# Designing a helical minibinder against a Myotis lithostathine-like protein

The target was a lithostathine-like protein from Myotis, possibly one domain of it: RDTMLPPMALPRMSWMLLSCLMLLSQVQGEDTKEESLPKISCPKGSYVFRSHCYALFRTAKTWPDADLTCQKRYSGFLASVLSGAEASFLASLVKNNLNTCDYVWIGLHDPTEGLEPNADGWEWSNRDVMNYSAWEKDPASIPTSGHCGSLSQNSGYLFWKDYNCNEKLAYVCKFKG

The starting design was a 72-residue minibinder with three helices: QEETEEEKEFRAVLEIMKLIAQNDEQAKIYAEVFQQLFDKYKNASDENKKEYREDLIEVFEIFYLYVKRKNQ

Predicted complex (target, then binder):
Amino acid sequence: RDTMLPPMALPRMSWMLLSCLMLLSQVQGEDTKEESLPKISCPKGSYVFRSHCYALFRTAKTWPDADLTCQKRYSGFLASVLSGAEASFLASLVKNNLNTCDYVWIGLHDPTEGLEPNADGWEWSNRDVMNYSAWEKDPASIPTSGHCGSLSQNSGYLFWKDYNCNEKLAYVCKFKG
Amino acid sequence: QEETEEEKEFRAVLEIMKLIAQNDEQAKIYAEVFQQLFDKYKNASDENKKEYREDLIEVFEIFYLYVKRKNQ
């Protein structure tokens, strides 16, 4: 993946500060015609983070219906959360757009409905690898956990809460632009 | 309790990001993400600081590209 910032041979900290100062200076007009920034194109009303677009939907749906709605977009599913940076981005995004919602659907679900020991049946609907975990409370420790996953307002939308898949909630789609 | 030089630079970048983002809701989201990661970075063990540092740089890069393209 190419970066438009200088390569790692330069101190990245100095580059960051210089870049901020350049943006502040209101540099106007065009500086170079060879600029070839990577195109990150997301439809109007959606938000870019890394190589994906994210759209939020306030009209509440059950988890399966929400995921089907997300699938109408290219490579679309309810959002997976694969890193702390992505978690922070989603939390800020949801907080700024859906802050009145106690819970917001993401792509977590357990198709085994608790039959797999140690909550090992949980997966992302888009089949991303489950290498990052941010459970508010480990579902393996909950006697009657829900089998779908949400972001909770009580955690500032940073942590995951198991929830009843048949409840209708607002949701976040993750897709390719 | 003194901030390291790296912490001082991240803090300076964050403050400038907030200034740039004042009238741009999407840029504010990236600045908020940077703020949250910076707080985690400051409180992390030495082992975990490396991952947070890389996350901070990556979020800044996304912010930079977004603002640069918006100003084109």
């Amino acid at each position: 993946r190419d970066t438009m910032l200088p390569p790692m041979a330069l101190p990245r900290m100095s580059w960051m500060l210089l870049s901020c100062l350049m943006l502040l200076s209101q540099v106007q007009g065009e500086d170079t015609k060879e600029e070839s920034l990577p195109k990150i194109s997301c439809p109007k009303g959606s938000y870019v983070f890394r190589s994906h677009c994210y759209a939020l939907f306030r009209t509440a749906k059950t988890w399966p219906d929400a995921d089907l709605t997300c699938q109408k977009r290219y490579s679309g599913f309810l959002a997976s959360v694969l890193s702390g940076a992505e978690a922070s981005f989603l939390a800020s995004l949801v907080k700024n757009n859906l802050n009145t919602c106690d819970y917001v659907w993401i792509g977590l679900h357990d198709p085994t409905e608790g039959l797999e020991p140690n909550a090992d049946g949980w997966e992302w609907s888009n089949r991303d690898v489950m290498n990052y975990s941010a459970w508010e409370k480990d579902p393996a420790s909950i006697p009657t956990s829900g089998h779908c996953g949400s972001l909770s307002q009580n955690s500032g939308y940073l942590f995951w809460k198991d929830y009843n898949c048949n409840e209708k909630l607002a949701y976040v789609c993750k897709f390719k632009g | 309790q003194e901030e390291t030089e790296e912490e001082k630079e991240f803090r300076a970048v964050l403050e400038i990001m907030k200034l740039i983002a004042q009238n741009d809701e999407q840029a504010k989201i990236y600045a908020e993400v940077f703020q949250q990661l910076f707080d985690k970075y400051k409180n992390a063990s030495d082992e975990n600081k490396k991952e947070y540092r890389e996350d901070l740089i990556e979020v800044f890069e996304i912010f930079y590209l977004y603002v640069k393209r918006k100003n084109q």

The site had two main parts. A hydrophobic target helix, running from Met16 through Cys20 to Leu24, met the binder's first and third helices. A second surface, formed by the target strand Tyr47 to Phe49, the adjoining Arg50 and the helix from Ala85 to Asn96, met the binder's second and third helices.

All structures were computed, and each effect reported here rests on a model's rating of the predicted interface, not on measurement. Each candidate was made from the best design so far, called the reference, and compared with it. All changes were to the binder.

## 1. V13T, E15N, L56A

Together, V13T, E15N and L56A were predicted to boost binding greatly, and this candidate became the reference. In the binder's first helix, Thr13 kept valine's packing against target Met16 and Cys20 but gave up Leu17, which binder Ala12 now met. Position 15 had no steady target contact before or after, and Ala56 lost leucine's faint touch on Met16. Binder Gln26 gained a hydrogen bond to the backbone of target Val48. The helices may have settled differently, but no single change could be credited.

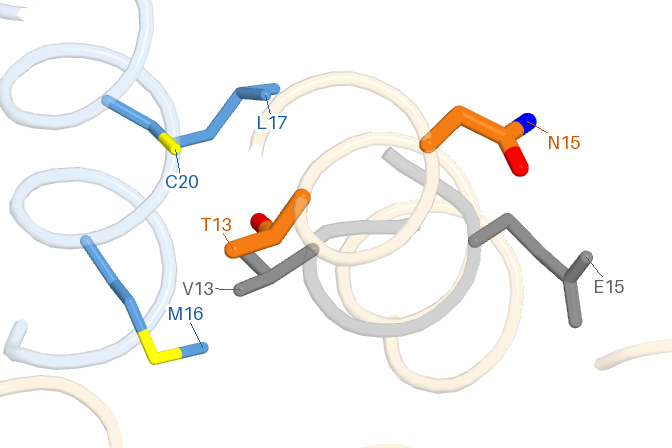
V13T and E15N are shown with target Met16, Leu17 and Cys20, with old side chains gray, new ones orange and target residues blue. Each close-up shows one of several predicted models, with close polar atoms joined by dashes; the text follows the consensus of the predictions, so the two can differ.

## 2. L19E, E32Q, S45D

The combination of L19E, E32Q and S45D was disfavored by the calculation and set aside. In the second helix, Glu32 had hydrogen-bonded to target Ser92 and Asn96, whereas Gln32 held only Asn96. Glu19 still lay against target Leu24, placing a charge beside a nonpolar side chain, a plausible cost. Loop position 45 stayed clear of the target.

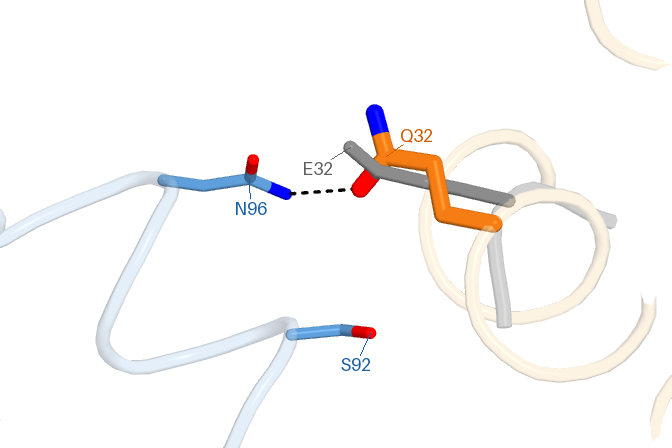
E32Q is shown with target Ser92 and Asn96.

## 3. I62H

On its own, I62H was predicted to weaken binding sharply, so isoleucine stayed. From the third helix, Ile62 had packed against target Phe49 and Arg50, but histidine retained only Arg50. Binder Tyr30 also lost target Phe89. A flat, polar ring probably fitted poorly where an aliphatic side chain had rested on phenylalanine.

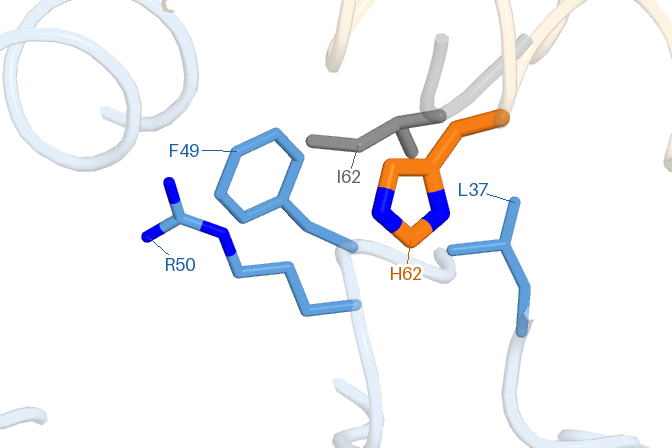
I62H is shown with target Leu37, Phe49 and Arg50.

## 4. F60W

The calculation was indifferent to F60W, and the reference stood. Tryptophan covered the same target residues as phenylalanine, namely Met16, Ser19 and Cys20, while binder Tyr64 lost Ser19. This part of the third helix apparently had room for a larger aromatic ring but gained nothing from it.

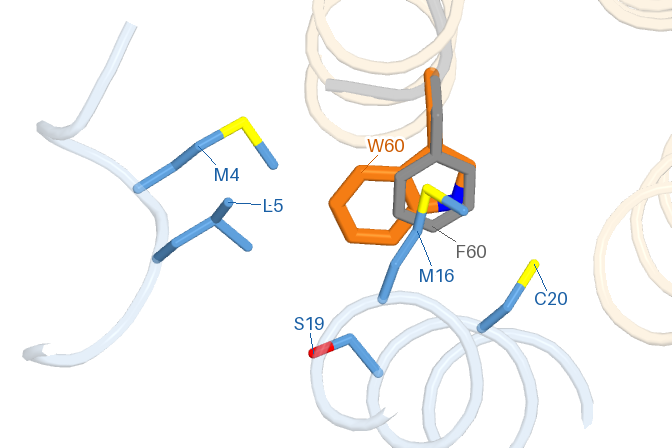
F60W is shown with target Met16, Ser19 and Cys20.

## 5. Y30F, E32L, N71D

Y30F, E32L and N71D were jointly predicted to diminish binding and were not kept. Phe30 still packed against target Phe89 but lacked the hydroxyl that had bonded to the Val48 backbone. Leu32 could not reproduce glutamate's hydrogen bonds to target Ser92 and Asn96, while Asp71 only brushed target Gln26 and Val27. The lost polar contacts offered a likely, though unisolated, explanation.

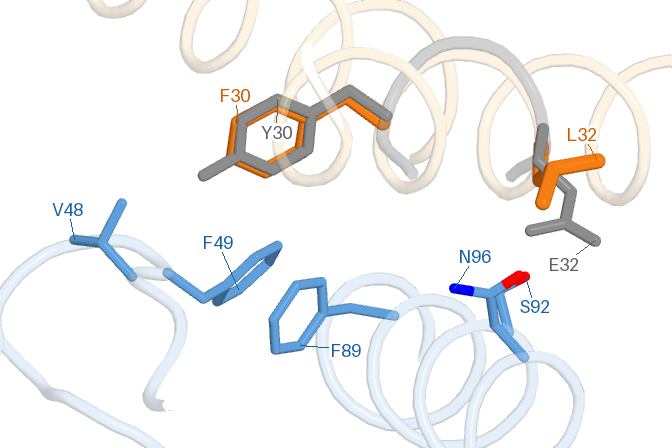
Y30F and E32L are shown with target Val48, Phe89, Ser92 and Asn96.

## 6. L37M, D55P

The calculation strongly disfavored L37M with D55P, leaving the reference in place. Binder Leu37 had packed against target Ser88, and Asp55 against target Gly84 and Ala85. Both replacements made only glancing contact. Proline, which lacks a backbone amide hydrogen, may also have distorted the third helix.

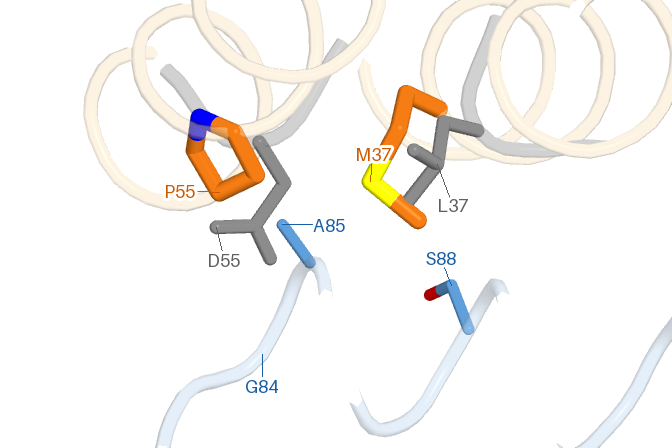
D55P and L37M are shown with target Gly84, Ala85 and Ser88.

## 7. L37I, K68D

Pairing L37I with K68D was predicted to weaken binding, and neither was retained. Ile37 still packed against target Ser88, and position 68 stayed at the fringe of target Leu23 and Gln26. Binder Tyr30 lost target Phe89, but other contacts formed, so the contacts gave no clear explanation.

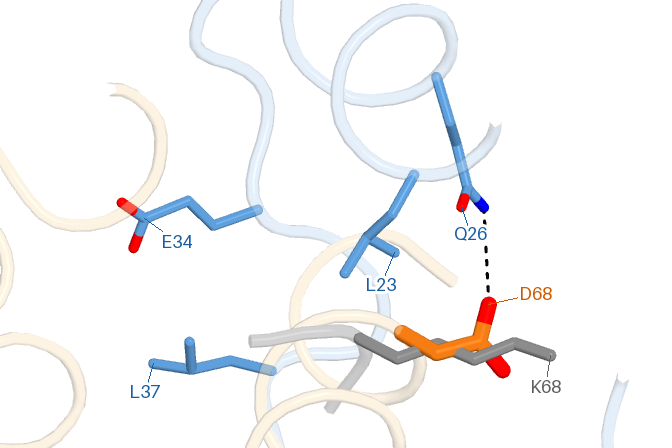
K68D is shown with target Leu23, Gln26, Glu34 and Leu37.

## 8. Q26M, R69W

A large drop in binding was predicted for Q26M with R69W, and the candidate was discarded. Binder Met26 packed against target Tyr47 and Phe89 but lost glutamine's hydrogen bond to the Val48 backbone. Near the end of the third helix, Arg69 had rested on target Leu37 and bonded to the Pro38 backbone, whereas Trp69 lay against Lys39. The new packing apparently did not replace these backbone anchors.

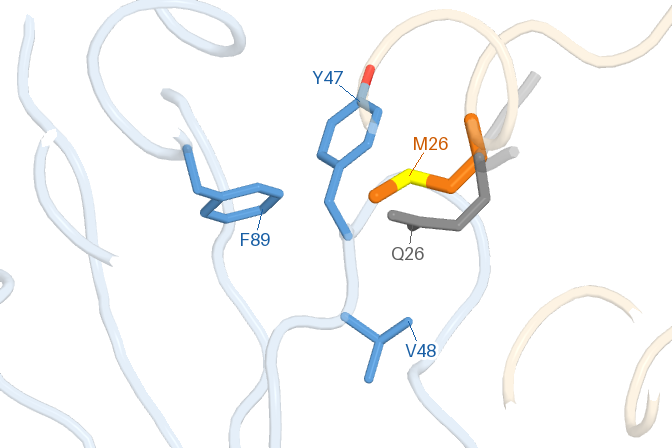
Q26M is shown with target Tyr47, Val48 and Phe89.

## 9. I29L, Q36K

I29L and Q36K were together predicted to strengthen binding, and both entered the reference. In the second helix, Leu29 kept target Tyr47, Phe89 and Leu93 and added Ser92. Where Gln36 had only grazed the target, Lys36 hydrogen-bonded to Ser92, which binder Glu32 released. Closer engagement of this target helix may have outweighed the repulsion between Lys36 and nearby target Lys95.

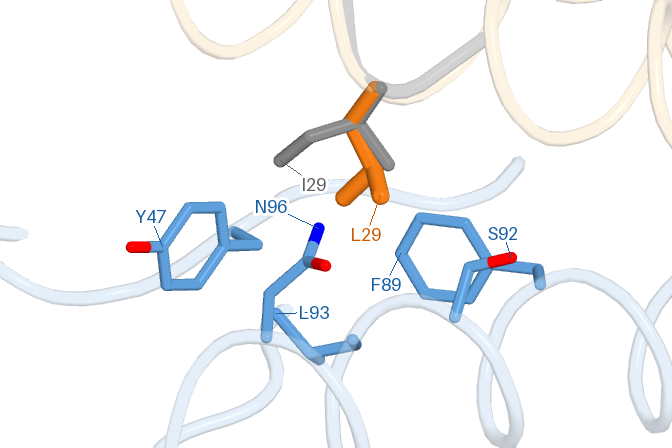
I29L is shown with target Tyr47, Phe89, Ser92 and Leu93.

## 10. Q26N

Q26N left predicted binding about the same and was not adopted. The shorter amide preserved both the packing against target Tyr47 and Val48 and the hydrogen bond to the Val48 backbone. Side-chain length seemed to matter little while these contacts survived.

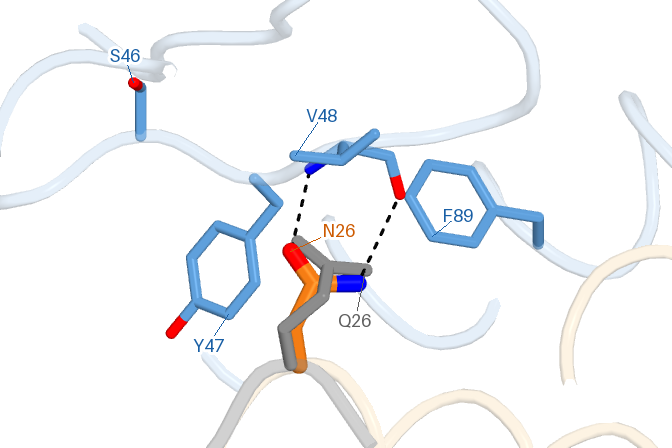
Q26N is shown with target Tyr47, Val48 and Phe89.

## 11. V33T, Y66L

V33T with Y66L was predicted to diminish binding greatly, and the reference was unchanged. Thr33 kept valine's contacts with target Ser88 and Phe89 and added a hydrogen bond to Ser92. Leu66 scarcely reached target Val48, which tyrosine had packed against, and binder Gln26 lost its packing there too. Either the exposure of Val48 or a hydroxyl beside Phe89 could have been responsible.

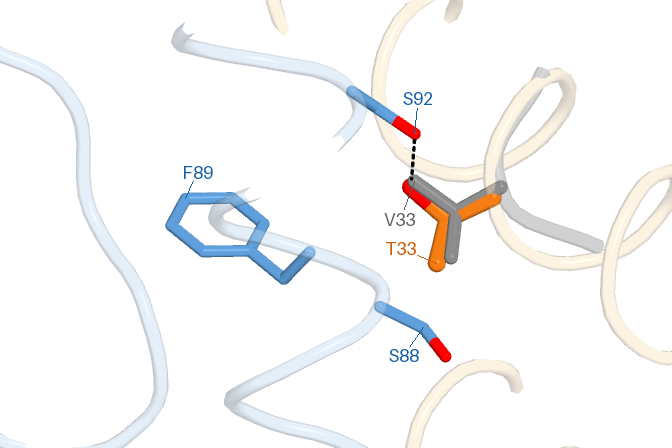
V33T is shown with target Ser88, Phe89 and Ser92.

## 12. I62V

The single change I62V was favored by the calculation and carried forward. Valine kept target Phe49 and Arg50 with one carbon fewer. Binder Asp55 gained a hydrogen bond to the backbone of target Ala85, and Arg69 gained packing against target Leu37, although Leu29 lost target Tyr47. Read alongside the histidine result, this suggested that a compact aliphatic residue let the third helix seat better.

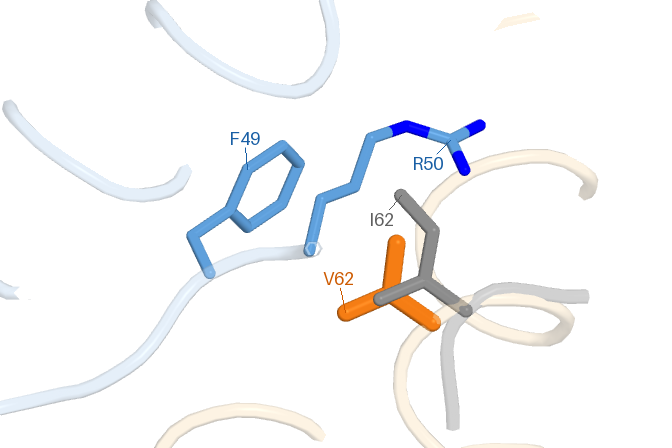
I62V is shown with target Phe49 and Arg50.

## 13. K36Y, R69K

Binding was predicted to weaken with K36Y and R69K, so neither was kept. Tyr36 exchanged lysine's hydrogen bond to target Ser92 for packing against Ser88 and Leu158. Lys69 lost arginine's hold on target Leu37 and the Pro38 backbone, and binder Gln72 also let go of that loop. Arginine's broad guanidinium group may have suited the loop better, though its role was not isolated.

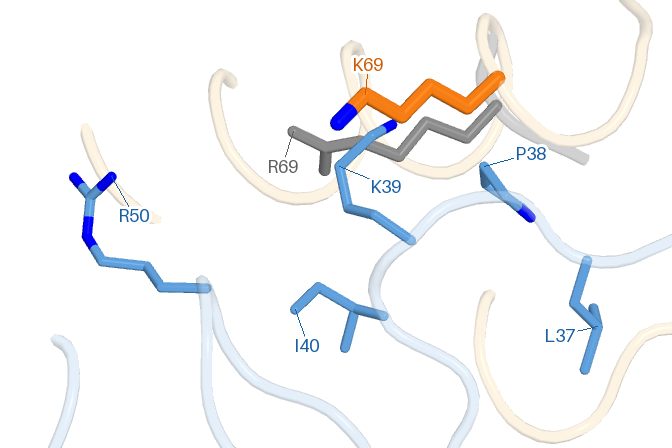
R69K is shown with target Leu37, Pro38 and Lys39.

## 14. A12V, D55S

A12V with D55S was neutral in the calculation, and the reference remained. Val12 met target Leu17 as alanine had. Ser55 lost target Gly84 but kept the packing and backbone hydrogen bond at Ala85, suggesting that a negative charge was not required here.

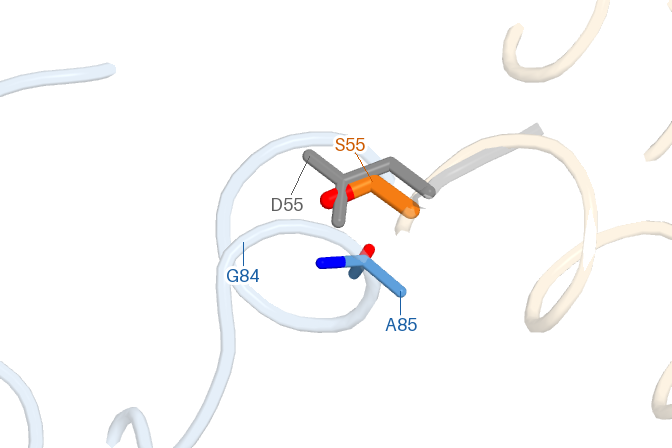
D55S is shown with target Gly84 and Ala85.

## 15. Y30F

Taken alone, Y30F made no appreciable difference to predicted binding, and tyrosine was retained. The ring still packed against target Val48 and Phe89, so the lost hydrogen bond to the Val48 backbone appeared dispensable. This pointed toward E32L or N71D as the cost in candidate 5, although the reference had since changed.

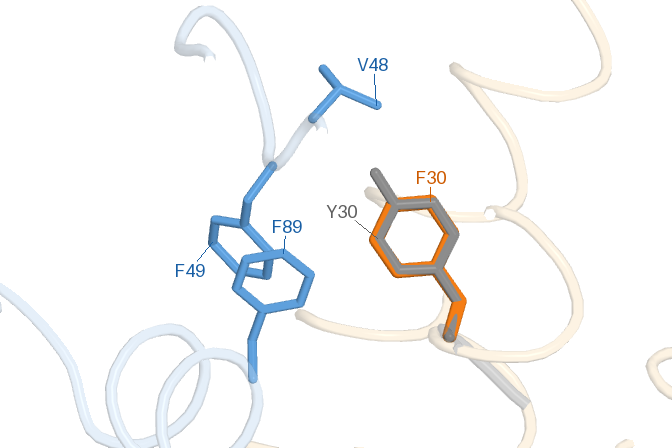
Y30F is shown with target Val48, Phe49 and Phe89.

## 16. A12L, I20V

The calculation rated A12L with I20V about level with the reference, and they were not taken up. Leu12 still met target Leu17, and Val20 still met Leu23 and Leu24. The hydrophobic target helix seemed to tolerate nonpolar partners of differing size.

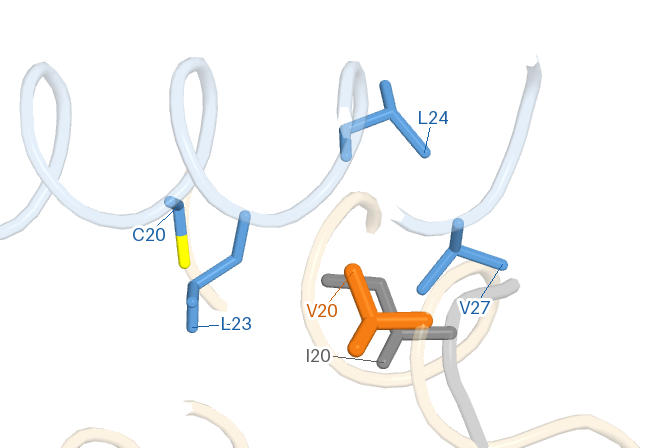
I20V is shown with target Cys20, Leu23 and Leu24.

## What the predictions favored

The best design was candidate 12, carrying V13T, E15N, I29L, Q36K, L56A and I62V. It was strongly favored over the start, and its interface was predicted with confidence.

Final sequence: QEETEEEKEFRATLNIMKLIAQNDEQAKLYAEVFQKLFDKYKNASDENKKEYREDAIEVFEVFYLYVKRKNQ

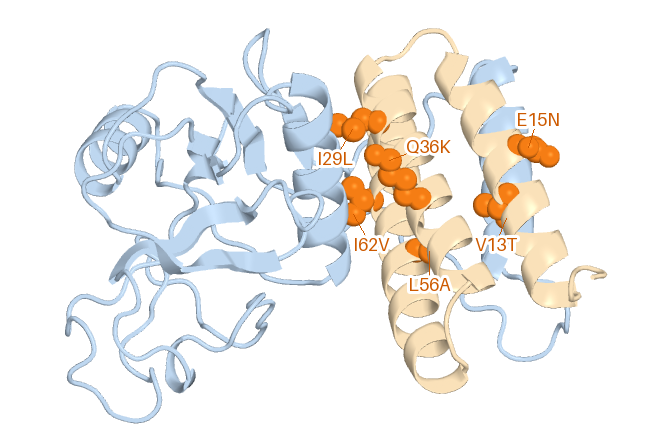
The final complex is shown with the target pale blue, the binder pale orange and side chains differing from the start as orange spheres.

Along the target helix from Met16 to Leu24, the predictions favored a largely nonpolar face, supplied by binder Ile16, Ile20, Phe34, Phe60, Phe63, Tyr64 and Val67, with Thr13 accommodated beside Cys20. Extra bulk at binder positions 12 and 60 brought no evident gain.

The second surface was more selective. The clearest preference was for a small aliphatic residue at binder position 62, against target Phe49 and Arg50, where valine surpassed isoleucine and histidine fared much worse. The favored design covered target Val48 and Phe89 with aromatic rings at binder positions 30 and 66 and aliphatic residues at 29 and 33.

Around this packing lay polar contacts: an amide at binder position 26 to the target Val48 backbone, Glu32 to Asn96, Lys36 to Ser92, aspartate or serine at 55 to the Ala85 backbone, Glu58 in a salt bridge with Arg50, and Arg69 to the Pro38 backbone. Candidates that replaced binder Glu32, Leu37, Tyr66 or Arg69, or put methionine at 26 or proline at 55, were disfavored. Because those changes came in combinations, they are best treated as things to avoid provisionally.